Target: Fe2OG dioxygenase domain-containing protein from Bdellovibrionales, MHKLFVTQVYQAKIKTDLKDLEQEIYQIQNADIEGKKWSSSHYPNGYTSYGSWDQLQQMSSTFANLEKRIDLHVHKFTQALGYDLPKKSLRMNSFWVNIMPAGALHTAHIHPHSVVSGTYYVSIPPRASAIKFEDPRLVSFMNSPLVKPKAAKELQRFFSLAPKAGDVVLFESWLKHEVPMNQSKQPRISVSFNYDWA

Starting binder, an 84-residue minibinder and the first parent: MRELLVEIIGDGSHDLDALVREIFRLAEERGYKPLILPIRTDEKMPRIRVEILLDIDGEGFRRVRSRPYTAEELVEEVRRILER

Folding the sequences together gives this model.
Amino acid sequence: MHKLFVTQVYQAKIKTDLKDLEQEIYQIQNADIEGKKWSSSHYPNGYTSYGSWDQLQQMSSTFANLEKRIDLHVHKFTQALGYDLPKKSLRMNSFWVNIMPAGALHTAHIHPHSVVSGTYYVSIPPRASAIKFEDPRLVSFMNSPLVKPKAAKELQRFFSLAPKAGDVVLFESWLKHEVPMNQSKQPRISVSFNYDWA
Amino acid sequence: MRELLVEIIGDGSHDLDALVREIFRLAEERGYKPLILPIRTDEKMPRIRVEILLDIDGEGFRRVRSRPYTAEELVEEVRRILER
Repeated sequence: MHKLFVTQVYQAKIKTDLKDLEQEIYQIQNADIEGKKWSSSHYPNGYTSYGSWDQLQQMSSTFANLEKRIDLHVHKFTQALGYDLPKKSLRMNSFWVNIMPAGALHTAHIHPHSVVSGTYYVSIPPRASAIKFEDPRLVSFMNSPLVKPKAAKELQRFFSLAPKAGDVVLFESWLKHEVPMNQSKQPRISVSFNYDWA
Repeated sequence: MRELLVEIIGDGSHDLDALVREIFRLAEERGYKPLILPIRTDEKMPRIRVEILLDIDGEGFRRVRSRPYTAEELVEEVRRILER
């Protein structure tokens, strides 16, 4: 059996002071008047700085230092993907925060105008929502039968990860994903980013 | 650890991105951990409104400035604060 067109998702740990990072994220939220307005219409029941402060690596030394750590993992990921990249050809061009309280969700989407996207998980309480990926060929499975629920993960049409606090997850920006409803009583806190051609 | 929080509010006549870069650079050069937050508004503002807060050794943020500035006055005031 030949395996073709394999979609890959990268997961690793980045050790940081998660409590300090969480406190800074709340400071950002408290000050982000424009981001709260944007979130009320674009991120129901949650908060994101995506519509206001999405260049946090240029605004905060905490995020600048985290960016340097993520750069190393993006390099490893792009090597595993077999990308033919000139030296320093990819750079983080967006970096923002997300706070998802109980009952919040994020519908399926992709990251246009990017090569690699990802999320670093800051506070993930018990029963927190996972990140769910969709097979990019889904619209082409016309008359195809269903896959057996117990079949290998690589054969499934959807794949869920349950990252822990301190995890970074990387994926190609064209890979559709969603965050199912947060069923925890505690907020789920993460930071997201995109890398694009420098 | 010396943390600097600066909140900057200004209209489109001010290059807030350039201010963020300059203040960030000043703080890092002086061993501070900066968080610089630009708030853009449609309200006409000849001067920028600024809040400058410091947290020294985790004792909590204390507001040290809360007044309007020109861009040049702000950069000079931040330099003075960070060199004390």

Every structure and every verdict on binding below comes from a structure prediction model's confidence in the interface; nothing was tested at the bench.

## Glu7Ala

Is Glu7Ala something I'd regret ordering, binding-wise? Glu7 sits on the binder's first strand, where it makes only glancing contact with the target's Ala31.

Probably: predicted binding gets worse, and the parent stays as it was. Ala7 has no steady contact with the target. The substitution removes a negative charge and most of the side chain, but the lost contact was so slight that it hardly explains the result.

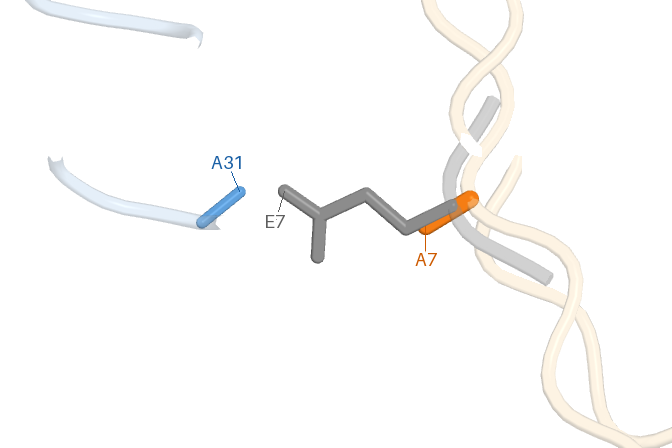
Glu7Ala, with the old side chain in gray, the new one in orange and the target's Ala31 in blue. In every panel, a dashed line is a polar contact in that particular model; the description keeps to bonds found in a majority of the models.

## Phe24Tyr, Pro38Tyr and Arg40Glu

I need a binder at least as good as the parent. Does the mutant with Phe24Tyr, Pro38Tyr and Arg40Glu clear that bar? Phe24, on the binder's first helix, packs against the target's Met59, Ser60 and Ser61. Pro38, on the second strand, packs against the target's Trp53 and Met59, and its backbone hydrogen-bonds to Trp53. Arg40, further along that strand, has no steady target contact.

No, it is predicted to fall far short, and the parent is kept. The model can't place the mutant reliably, so there are no new contacts to read. With three substitutions made together, the blame can't be assigned.

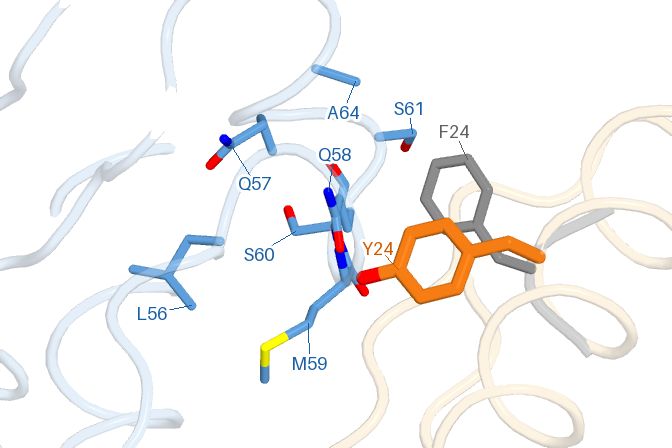
Phe24Tyr from the triple mutant, laid onto the parent's pose, with the target's Leu56, Gln57, Gln58, Met59, Ser60, Ser61 and Ala64.

## Phe24Tyr

Does Phe24Tyr, on its own, weaken or strengthen the binder's grip on the target? The parent's Phe24 still lies against the target's Met59, Ser60 and Ser61.

It weakens it, by a large margin in the prediction, so the parent doesn't change. The docked position becomes too uncertain to list contacts for Tyr24. Tyrosine keeps the aromatic ring but adds a polar hydroxyl, which this packed spot may not accommodate. This one substitution is enough for a large predicted loss, though that doesn't clear the other two in the triple mutant.

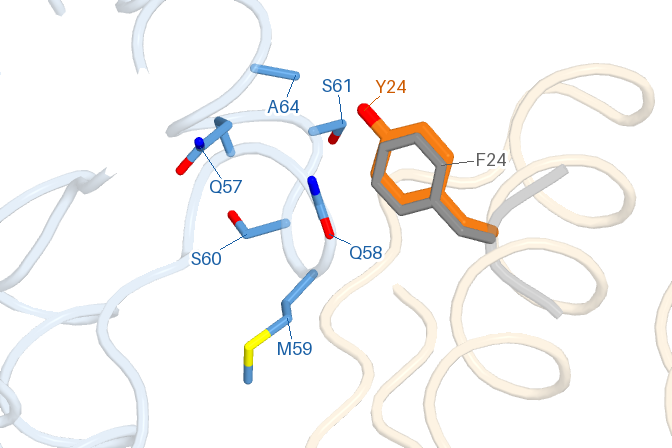
Phe24Tyr beside the target's Gln57, Gln58, Met59, Ser60, Ser61 and Ala64.

## Leu37Arg

True or false: Leu37Arg would cost the binder some of its binding to the target. Leu37 is on the binder's second strand, with its side chain against the target's Trp53.

True, and the predicted loss is large; the parent stands. The model offers no dependable position for Arg37. A likely reason is that a long, charged side chain is a poor replacement for a greasy one beside a tryptophan.

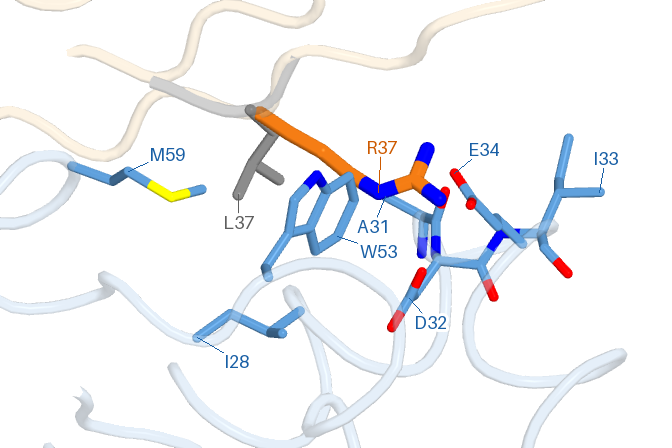
Leu37Arg, laid onto the parent's pose, with the target's Ile28, Ala31, Asp32, Ile33, Glu34, Trp53 and Met59.

## Pro38Phe

Should Pro38Phe be avoided? In the parent, Pro38 packs against the target's Trp53 and Met59 while its backbone hydrogen-bonds to Trp53.

Yes, predicted binding drops sharply, and the parent is retained. How Phe38 would sit is unclear from the model. Phenylalanine is also hydrophobic, so greasiness alone doesn't seem to be enough here; its greater bulk may be the problem.

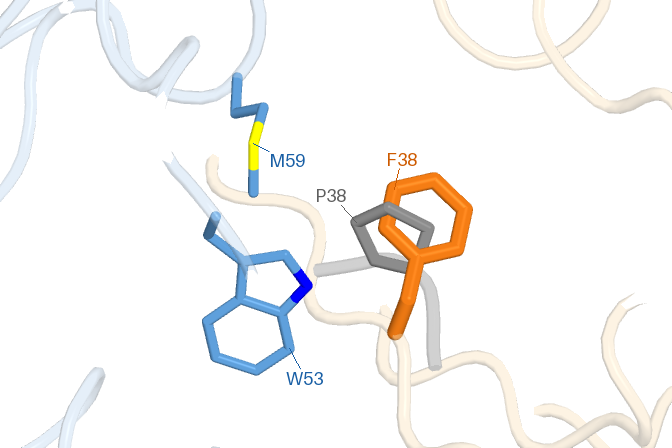
Pro38Phe, laid onto the parent's pose, with the target's Trp53 and Met59.

## Leu16Met

Is Leu16Met something I'd regret ordering, binding-wise? Leu16 is on the binder's first helix and has no steady contact with the target.

No, predicted binding improves, and this mutant becomes the new parent. Met16 doesn't reach the target either, so the contacts don't explain the gain. Both side chains are hydrophobic, and any benefit is probably indirect, through the binder's own packing.

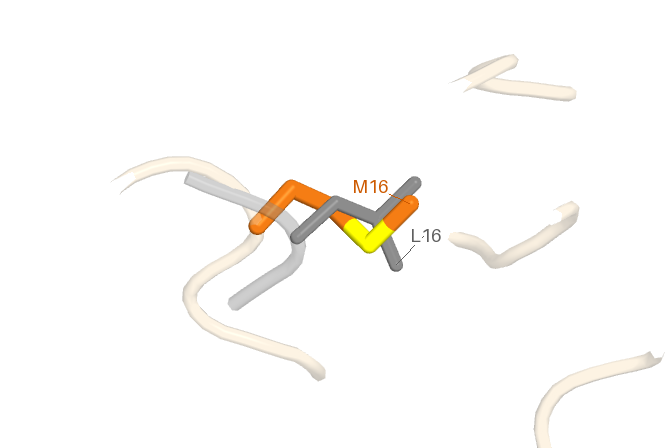
Leu16Met, where no target residue is close enough to be drawn.

## Leu35Asn

I need a binder at least as good as the parent. Does the Leu35Asn mutant clear that bar? Leu35, on the second strand, packs against the target's Glu24, Ile28 and Ser60.

No, it falls far short by prediction, and the parent remains in place. Asn35 has no position the model is sure of. Asparagine is polar where leucine is greasy, so it probably makes a weaker partner for Ile28 in particular.

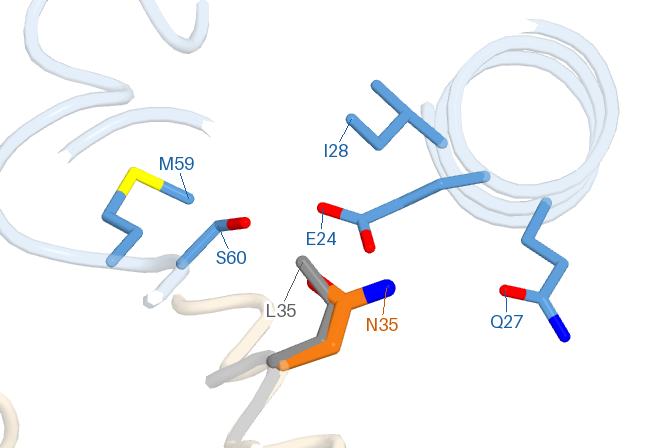
Leu35Asn, laid onto the parent's pose, with the target's Glu24, Gln27, Ile28, Met59 and Ser60.

## Pro34Ser

Does Pro34Ser weaken or strengthen the grip of this binder on the target? Pro34, on the second strand, packs against the target's Ser61 and shares a backbone-to-backbone hydrogen bond with it.

It strengthens it, according to the model, and the mutant becomes the parent. Ser34 keeps that bond, and its backbone makes a further hydrogen bond to Ser61. Proline's ring limits backbone hydrogen bonding, so removing it may be what helps. Elsewhere, the binder's Phe24 now also packs against the target's Ala64, while Lys33 loses its hydrogen bond to Thr62.

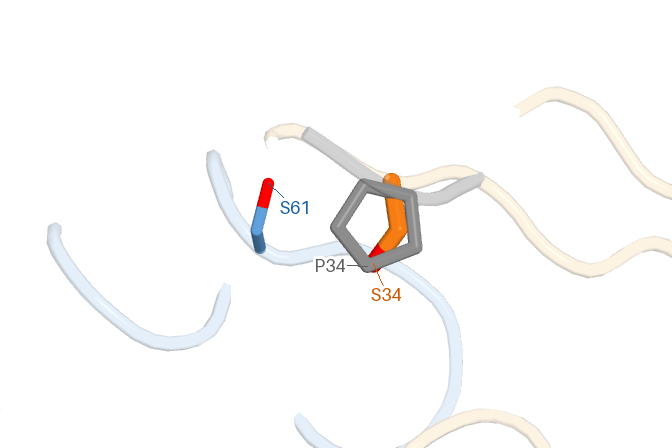
Pro34Ser beside the target's Ser61.

## Ser34Gln

True or false: Ser34Gln would cost the binder some of its binding to the target. The parent's Ser34 makes two hydrogen bonds to the target's Ser61, both through its own backbone.

False; binding is predicted to be retained, about level with the parent, which stays. Gln34 keeps both bonds and adds side-chain packing on Ser61, but Phe24 loses its contact with Ala64. Since the bonds come from the backbone, the choice of side chain may matter less here.

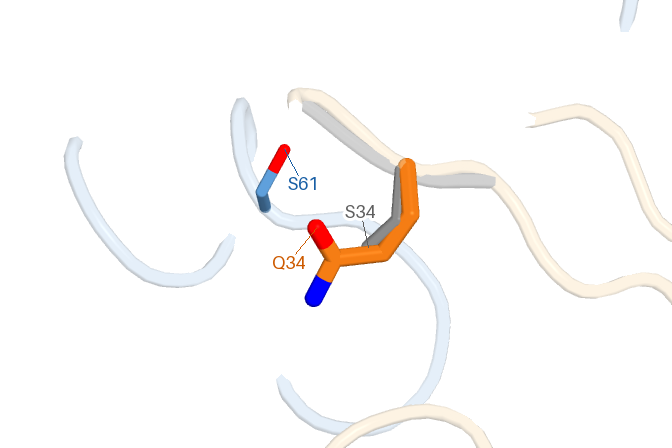
Ser34Gln beside the target's Ser61.

## Leu37Val

Should Leu37Val be avoided? Leu37 is the second-strand residue that rests on the target's Trp53.

Not necessarily; the model rates it about equal to the parent, which is kept. Val37 still packs against Trp53 and now touches Met59. In exchange, the binder's Leu35 loses Glu24, Pro38 loses Met59 and Ile39 loses Trp53. Valine is smaller but still hydrophobic, which probably lets it stand in for leucine.

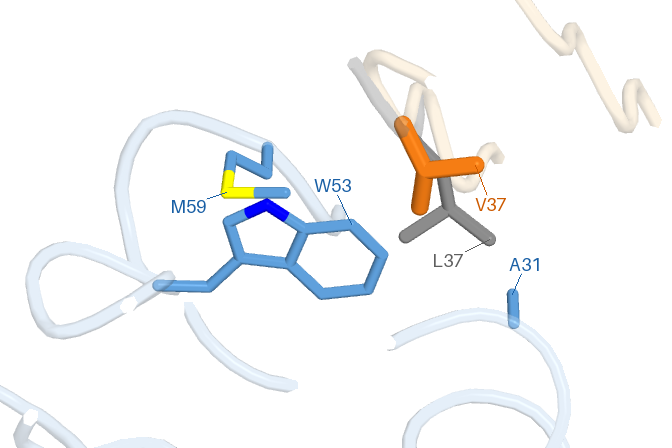
Leu37Val beside the target's Ala31, Trp53 and Met59.

## Arg40Pro

Is Arg40Pro something I'd regret ordering, binding-wise? Arg40, near the end of the second strand, only grazes the target's Glu34.

Not really; predicted binding is essentially unchanged, and the parent carries on. Pro40 grazes Glu34 in the same way, though the neighboring Ile39 no longer packs on Trp53. Losing a positive charge near Glu34 seems to matter little, perhaps because the contact was so slight.

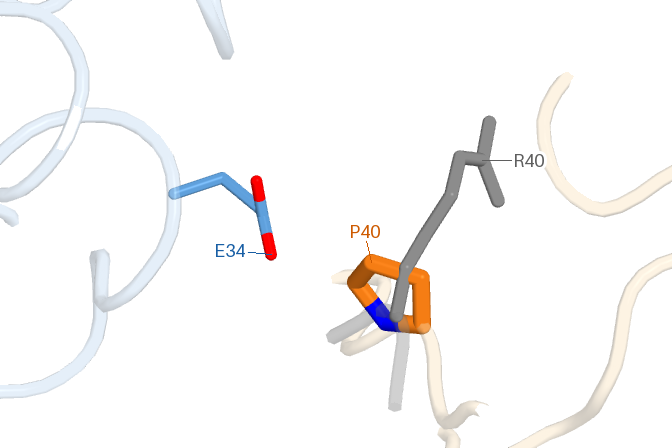
Arg40Pro beside the target's Glu34.

## Glu7Asn, Gly10His and Arg30Ala

I need a binder at least as good as the parent. Does the mutant with Glu7Asn, Gly10His and Arg30Ala clear that bar? On the first strand, Glu7 brushes the target's Ala31 and Gly10 has no steady target contact. Arg30, on the first helix, has none either.

Yes, and it is predicted to surpass it, so this mutant becomes the parent. None of the three new residues holds a steady target contact. The one gain is elsewhere, where the binder's Ile39 now packs against the target's Ile33. Nothing here separates the three substitutions, so none can be credited alone.

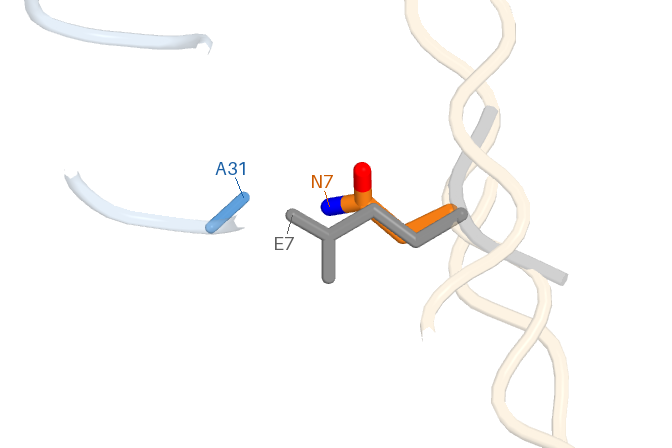
Glu7Asn, from the triple mutant, beside the target's Ala31.

## Ala71Ile

Does Ala71Ile weaken or strengthen the binder's grip on the target? Ala71 is on the binder's second helix, without steady target contact.

It weakens it in the prediction, and the parent is unchanged. Ile71 doesn't contact the target either, so the interface offers no explanation. Isoleucine is much bulkier than alanine and may disturb the binder's own packing.

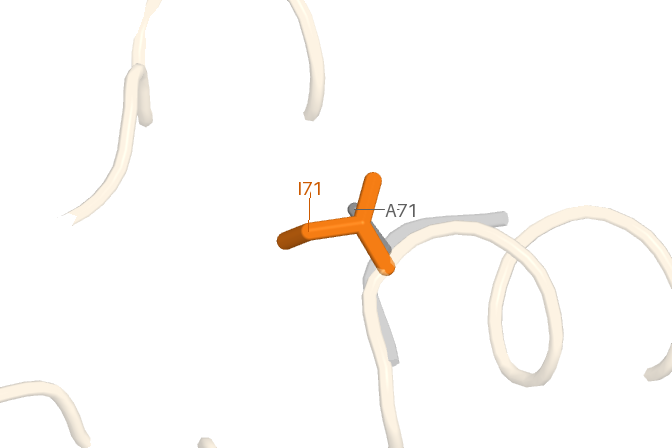
Ala71Ile, with no target residue close enough to be drawn.

## Glu77Asp

True or false: Glu77Asp would cost the binder some of its binding to the target. Glu77 is also on the second helix and away from any steady target contact.

True, some binding is lost by the model's estimate, and the parent holds. Asp77 has the same charge on a shorter side chain and makes no target contact, so the contacts leave this drop unexplained.

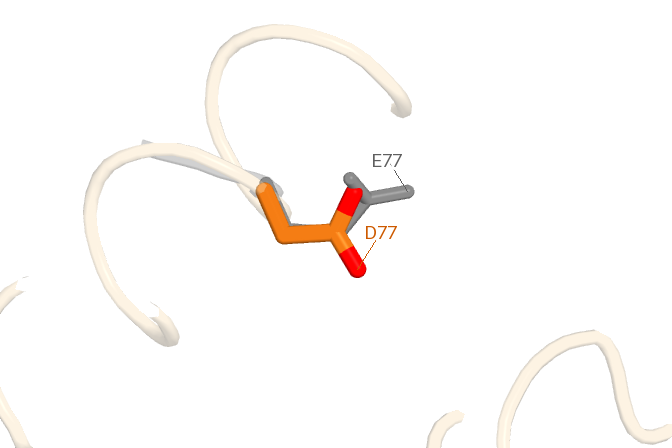
Glu77Asp, with no target residue close enough to be drawn.

## Glu28Asp, Leu37Gly and Asp42Ala

Should the combination of Glu28Asp, Leu37Gly and Asp42Ala be avoided? Glu28, on the first helix, skims the target's Ser61 and Ala64. Leu37 packs against Trp53. Asp42, in a loop, forms a salt bridge with the target's Lys37.

Yes, predicted binding falls steeply, and the parent is kept. The model loses its certainty about how the mutant docks. Removing both a greasy side chain and a charge partner could plausibly hurt, but the trial can't divide the loss among the three.

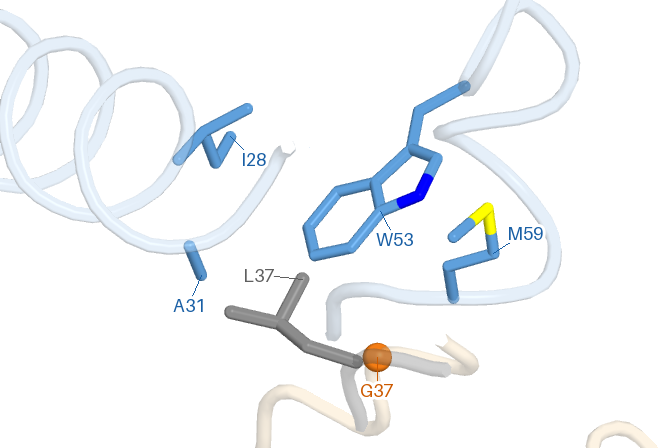
Leu37Gly, from the triple mutant, laid out with the target's Ile28, Ala31, Trp53 and Met59.

## Leu74Lys

Is Leu74Lys something I'd regret ordering, binding-wise? Leu74 lies on the second helix with no steady target contact.

Probably: predicted binding gets worse, and the parent stays. Lys74 doesn't reach the target, and the binder's Leu35 even picks up packing on the target's Gln27. A charge replacing a greasy residue may unsettle the binder itself.

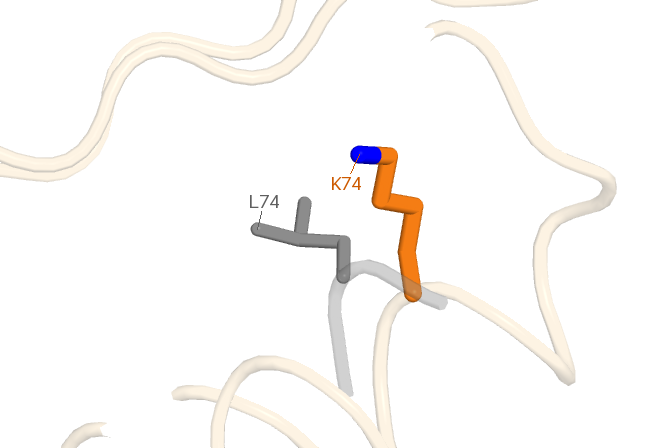
Leu74Lys, with no target residue close enough to be drawn.

## The best design

The best design is the parent that Leu74Lys was tried on. It carries Glu7Asn, Gly10His, Leu16Met, Arg30Ala and Pro34Ser, and is predicted to bind far better than the starting binder.

Final binder: MRELLVNIIHDGSHDMDALVREIFRLAEEAGYKSLILPIRTDEKMPRIRVEILLDIDGEGFRRVRSRPYTAEELVEEVRRILER

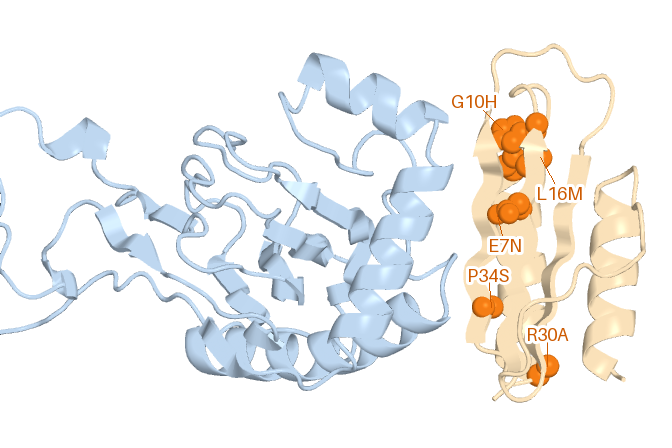
The whole final complex, with the target in pale blue, the binder in pale orange and the side chains that differ from the start as orange spheres.

## What this target wants from a binder

The predictions favor a first helix and second strand that together cover the target's Trp53, its Met59 to Ser61 stretch and the helix residues Glu24 and Ile28. Position 24 wants phenylalanine, since even tyrosine is costly. Position 35 wants a greasy side chain such as leucine, not asparagine. Position 37, against Trp53, accepts leucine or valine but not arginine; glycine is doubtful, having been tried only in combination. Position 38 favors proline over bulky phenylalanine.

At position 34, backbone hydrogen bonds to Ser61 seem to count most: serine improves on proline, and glutamine does about as well as serine. Ile36 also bonds to Met59 through its backbone, and Ile39 packs on Ile33 and Trp53. Two salt bridges, Lys33 with the target's Asp20 and Asp42 with its Lys37, look worth keeping, though neither was tested alone.

Residues away from the target still deserve care. Leu16Met helps, while Ala71Ile, Leu74Lys and even the mild Glu77Asp hurt, for reasons the contacts don't show. At position 7, alanine is worse than glutamate, and asparagine appears only within a helpful trio.